User: A phenylalanine on a strand, flanked by hydrophobic loops and charged residues, marks this site on a carboxypeptidase regulatory-like domain-containing protein from Halobacteriales.

Target: MRRDNFTVTVELPDAEPNPPTLVVAYTGPTATLTAQLTGEDGDPYPATEIDAAFRLQDSLEAADPTGVFSLTHRVTGEYLLEVNVPAETVLDLVGTARDADGDAGSYRVRIEREDDPLEHEMDALFVYDSQGDLLRQHSLIPSGVEL

Starting minibinder: NYSEEDIEKAREIQKEAKEFIAKNPSEEEIRKFLKYARKKLKKVKNPELARFVQRRIIHQAWWYLREQQ

Predicted starting complex, target first:
Amino acid sequence: MRRDNFTVTVELPDAEPNPPTLVVAYTGPTATLTAQLTGEDGDPYPATEIDAAFRLQDSLEAADPTGVFSLTHRVTGEYLLEVNVPAETVLDLVGTARDADGDAGSYRVRIEREDDPLEHEMDALFVYDSQGDLLRQHSLIPSGVEL
Amino acid sequence: NYSEEDIEKAREIQKEAKEFIAKNPSEEEIRKFLKYARKKLKKVKNPELARFVQRRIIHQAWWYLREQQ
């Protein structure tokens, strides 16, 4: 889906009971968004089938660097949505998630739509530089994976 | 830790993905490659390694297509 119809904010908790939340608000036709996030069975994709990534379009050393946040279907690999996001928003999300106890490095993605919002608890966010290389120091990657 | 066999299979499919992407594949070709990669990654016994590699392949495959739009 096109970047122009999405806006993104981050909700950072004042206290540790909640993980940080990336809020994705859609301003385009709601039926289009609902169809994109719904499987062949007519149900919204569960969190276990959603994967998130962020790719920089600028160097982190640039003034106000930006990039693209995207969701893909974890099994089929279908591209679900993308949104332009300031790098600072993603880095703040990742940093906050890493500082939290419990599920080291978890966060939520809330997709606001005309119907009830979809909310997914996520444990990974792969951050890539503008050349497509993984930036492990800025990513949330499940522990024990080395490649 | 991962077995040497699993690491070798994971690196092989990552190399295939890099070569595939370098050919500027179409959206349909990407979908077909992702199906192929998913089947090949079933041979990786450690599920966390397989999932990690699959995620990276998916992210990289769409990268070049979206940058052209």

How do they meet?

Advisor: All structures and binding effects here are predicted rather than measured. The binder's third helix lies against that phenylalanine, target F126, while its second reaches the target's V75–E78 loop. Each design is compared with the reference, the best so far.

User: What does F52->P + E67->R do to the binder?

Advisor: Predicted binding is much weaker. Binder F52 originally nestles among target F126, L134, I141, V145 and L147, while E67 only grazes the target. Proline could disrupt both that packing and helix 3, but no reliable pose emerges, and neither substitution is isolated.

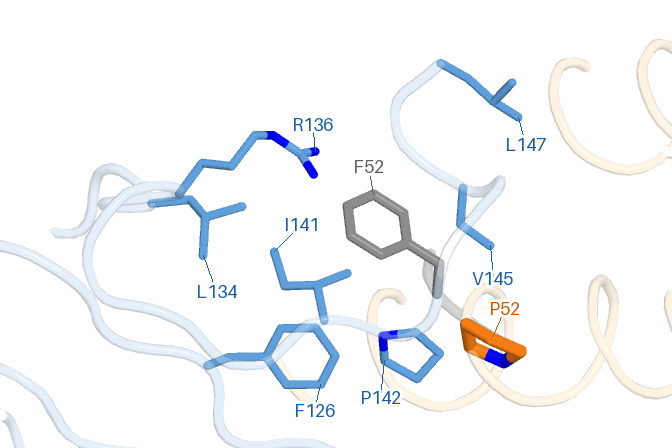
F52->P near target F126, L134 and I141, with the old side chain gray, the new orange and target residues blue. Here and below, any dashes link polar atoms that lie close in one sampled model; the text goes by what most predictions agree on, which may be fewer bonds.

User: And L34->N + I58->K?

Advisor: A large predicted loss. Both original side chains rest against target G77, from helices 2 and 3 respectively. Polar replacements may disturb this packing, though their placement is uncertain.

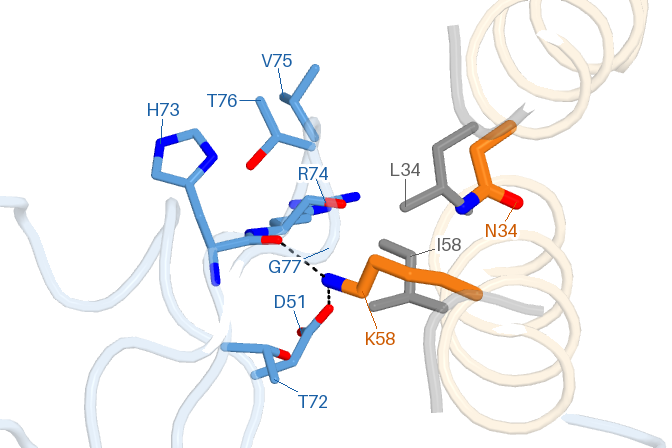
L34->N + I58->K beside target T72 and G77.

User: How about R55->K + W62->V?

Advisor: This design is predicted to bind far worse. In the reference, binder R55 forms a salt bridge with target D51, and binder W62 touches target Y79 and hydrogen-bonds to the G77 backbone. Valine's side chain cannot make that bond, but the new interface is unresolved.

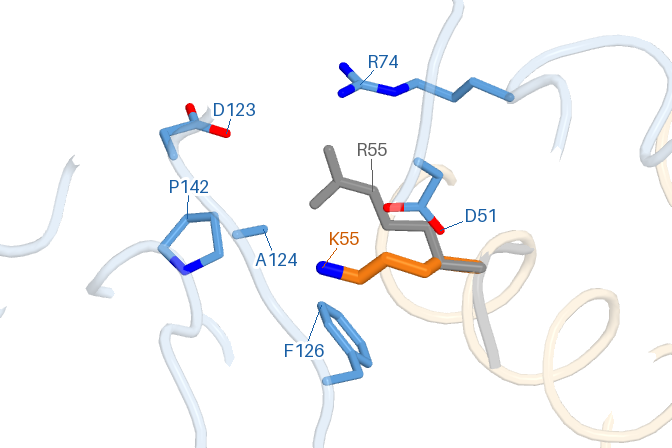
R55->K, overlaid on the earlier pose, near target D51 and F126.

User: What happens with R31->Y?

Advisor: It is predicted to be neutral, so the reference stays. This helix 2 position loses its salt bridge to target E78 but still touches it, suggesting the charge pair is dispensable.

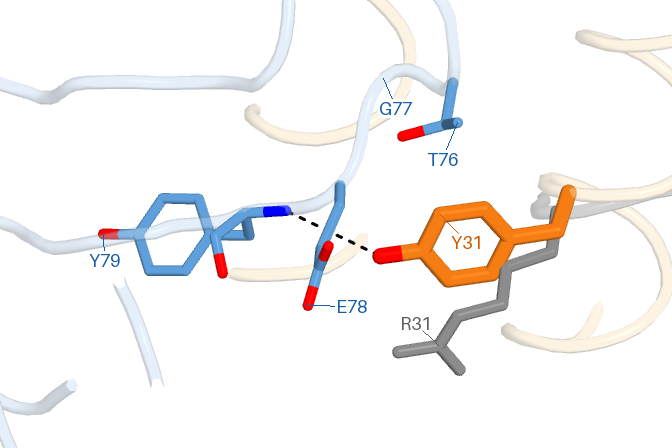
R31->Y beside target E78.

User: And L34->T + F52->D?

Advisor: Predicted binding is far weaker, with no dependable pose. The original residues meet target G77 and the hydrophobic patch around F126, respectively. Burying aspartate's charge in that patch would probably be costly, though threonine may contribute too.

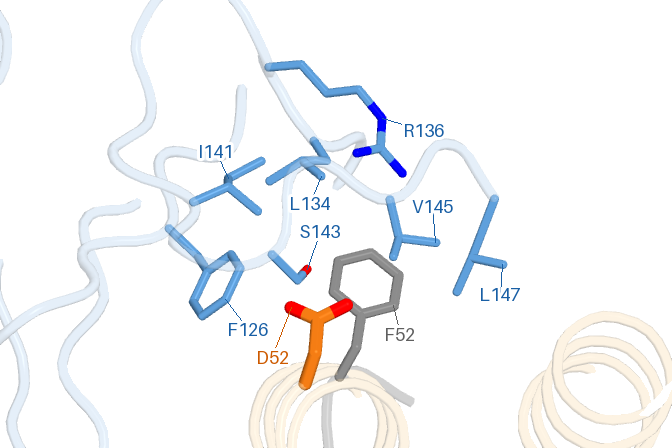
F52->D among target F126, L134 and V145.

User: What about R38->K + R56->M?

Advisor: The pair is predicted to be deleterious. Binder R38 originally hydrogen-bonds to the target's V75 backbone, and binder R56 leans on target F126. The altered complex is too uncertain to show which change matters.

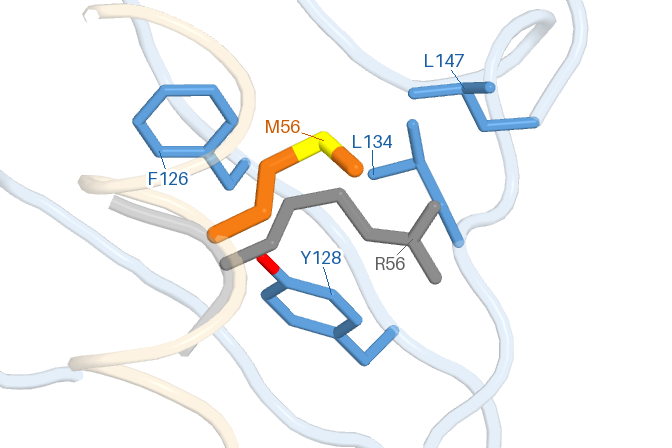
R56->M near target F126, Y128 and L134.

User: How does I58->K + Q60->N fare?

Advisor: A large predicted gain makes this the reference. Binder K58 trades isoleucine's packing for a salt bridge to target D51 and a hydrogen bond to the R74 backbone. Also on helix 3, N60 hydrogen-bonds to target R55 and the backbone of G132, which glutamine only brushed. These bonds may outweigh the contacts lost by binder L34 and R38, though neither substitution earns sole credit.

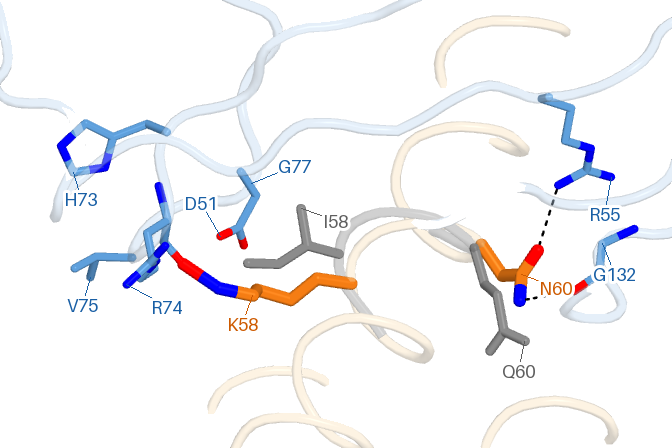
I58->K + Q60->N with target D51, R55, R74 and G132.

User: From there, what does R31->V + L49->F do?

Advisor: It is predicted to bind much worse. Binder position 31 loses its bridge to target E78, and position 49, on helix 3, loses its contact with target L147. Since that bridge seemed dispensable earlier, poorly fitting phenylalanine is a plausible but unproven cause.

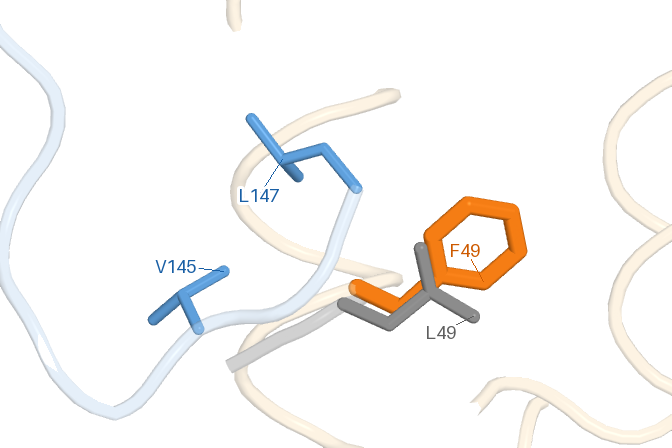
L49->F near target V145 and L147.

User: And A10->F + R55->K?

Advisor: Predicted binding is weaker. F10, on binder helix 1, gains packing against target L147. Binder K55 keeps the bridge to target D51 but lacks arginine's hydrogen bond to the A52 backbone, so charge alone may not suffice here.

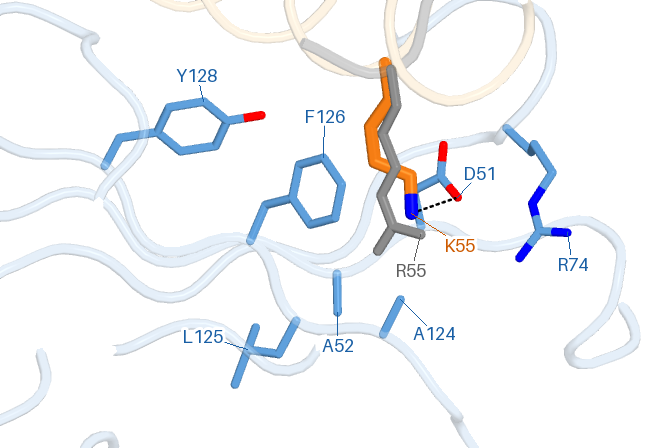
R55->K beside target D51, A52 and F126.

User: What about F52->N + N60->L?

Advisor: The predicted loss is large, and the binder cannot be placed reliably. Asparagine offers less hydrophobic surface to the target's F126 patch, while leucine cannot reproduce the side-chain hydrogen bonds to target R55 and G132. Either could matter.

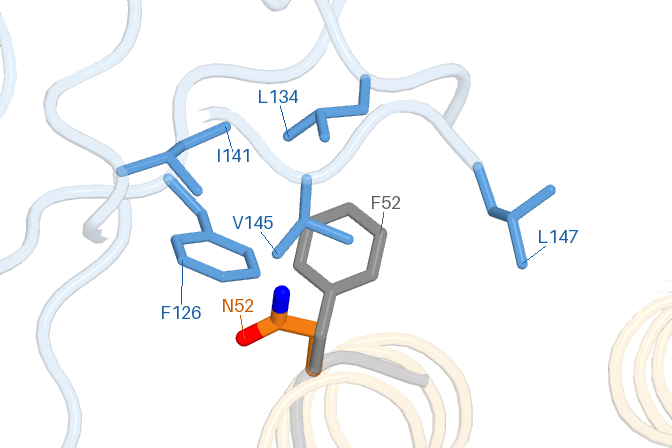
F52->N, superimposed on the earlier pose, among target F126, I141 and V145.

User: What comes of Q14->L?

Advisor: It is predicted to be beneficial and joins the reference. This helix 1 position only skims target L147 before and after, and binder R31 loses its bridge to target E78. The contacts do not explain the gain.

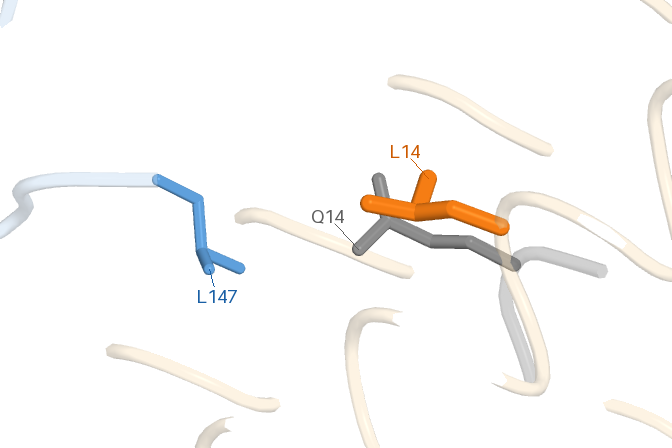
Q14->L near target L147.

User: And F52->V + W62->M?

Advisor: This design is predicted to bind worse. Within the hydrophobic patch, valine reaches only target F126. Methionine keeps tryptophan's contact with target G77 but gives up Y79.

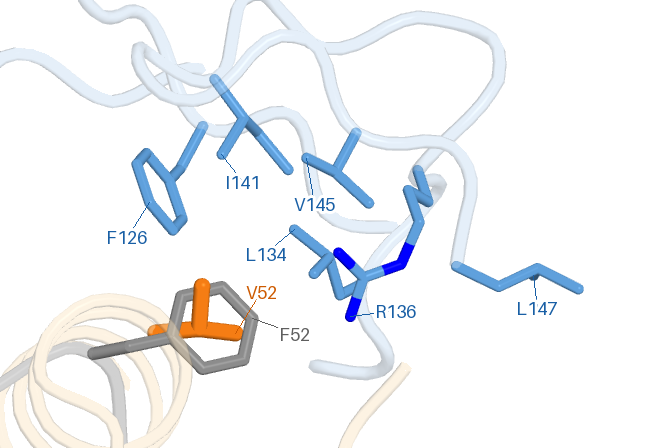
F52->V facing target F126, L134 and I141.

User: What about F52->V alone?

Advisor: Again a predicted loss. Valine touches target F126 and V145 but misses L134, I141 and L147. Being hydrophobic is apparently insufficient without the ring's reach.

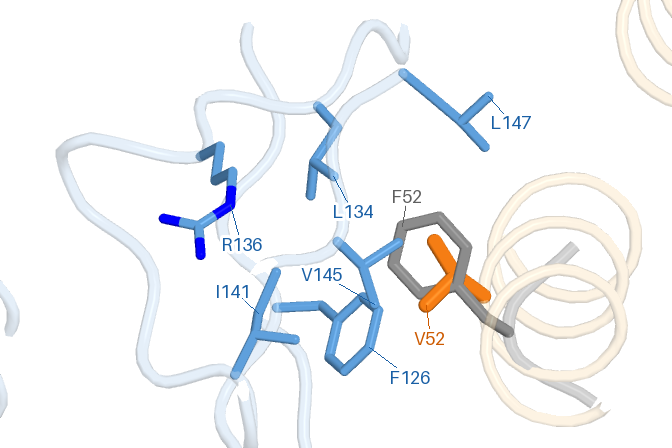
F52->V with target F126, V145 and L147.

User: How does R56->F do?

Advisor: Predicted binding is much weaker. Arginine stretches along target F126, Y128 and L134, whereas phenylalanine meets only Y128. Binder K18 also loses its salt bridge to target D133. A rigid ring may follow this surface poorly.

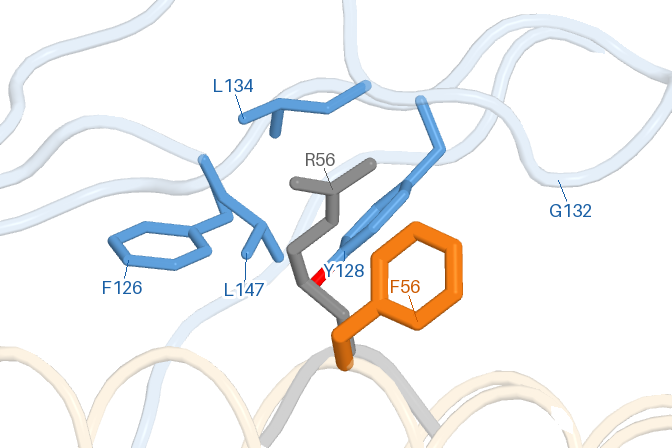
R56->F beside target F126, Y128 and L134.

User: And N60->Y?

Advisor: It is predicted to be strongly deleterious. Tyrosine may be too bulky for the spot where asparagine bonds to target R55 and G132, although there is no trustworthy pose to confirm this.

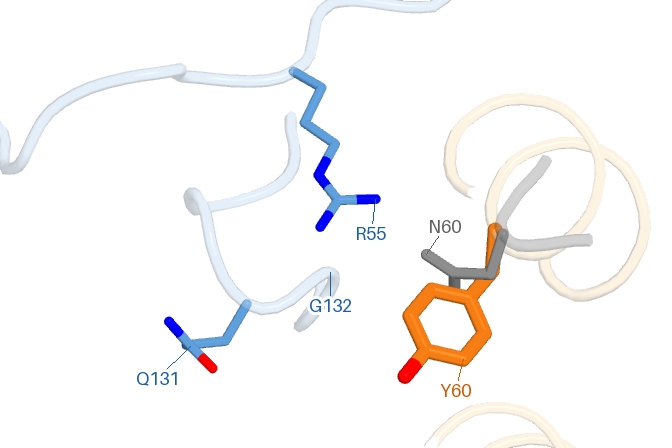
N60->Y near target R55, Q131 and G132.

User: What does K58->M + W62->M do?

Advisor: Predicted binding is stronger, and both substitutions are kept. Binder M58 gives up lysine's bonds to target D51 and R74 and lies against T76 and G77. Binder M62 shifts from target G77 and Y79 to G77 and E78. Meanwhile, binder R51 bridges to target D51, and binder R38 regains its bond to the target's V75 backbone. Flexible methionines may suit this loop, but their separate effects are unknown.

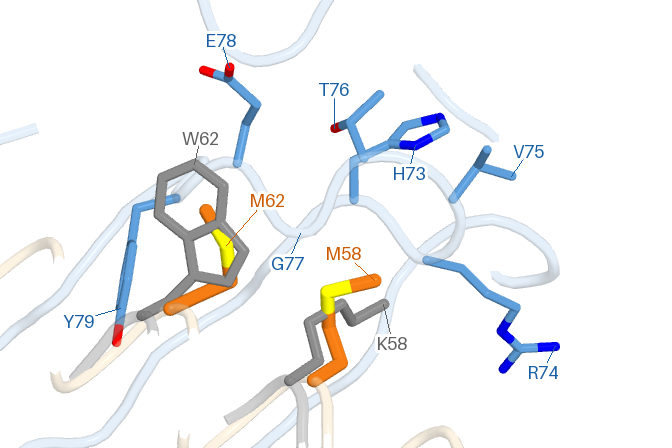
K58->M + W62->M along target T76, G77, E78 and Y79.

User: Which design is best overall?

Advisor: The one carrying Q14->L + I58->M + Q60->N + W62->M, which is predicted to bind far better than the start.

Its sequence: NYSEEDIEKAREILKEAKEFIAKNPSEEEIRKFLKYARKKLKKVKNPELARFVQRRIMHNAMWYLREQQ

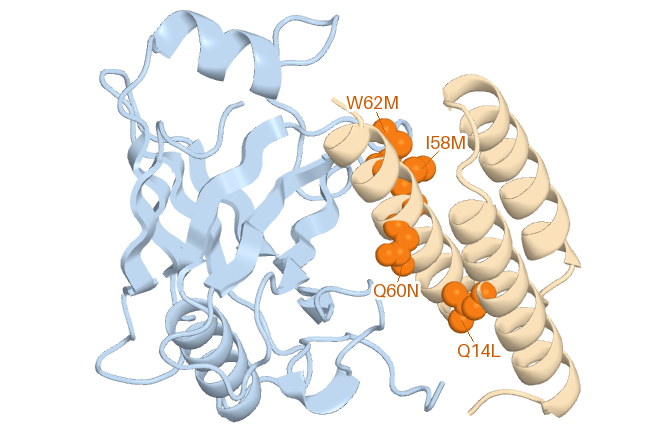
The whole final complex, with the target pale blue, the binder pale orange and side chains that differ from the start as orange spheres.

User: So what does this target want from a binder?

Advisor: The predictions favor an interface carried by binder helix 3. Phenylalanine at 52 spans the hydrophobic patch around target F126, and a long arginine at 56 lies alongside. Arginine at binder 55 offers both charge for target D51 and a backbone hydrogen bond, while compact, polar asparagine at 60 links target R55 and G132. Methionines at binder 58 and 62 are favored together against the target's G77 loop, as is leucine at 14, for unclear reasons. Leucine at binder 49 seems worth keeping, though its evidence, like that for 55, comes from paired substitutions.

The predictions argue against smaller or polar residues at binder 52, and against adding aromatic rings at 56 or 60, even though the target surface nearby is itself aromatic.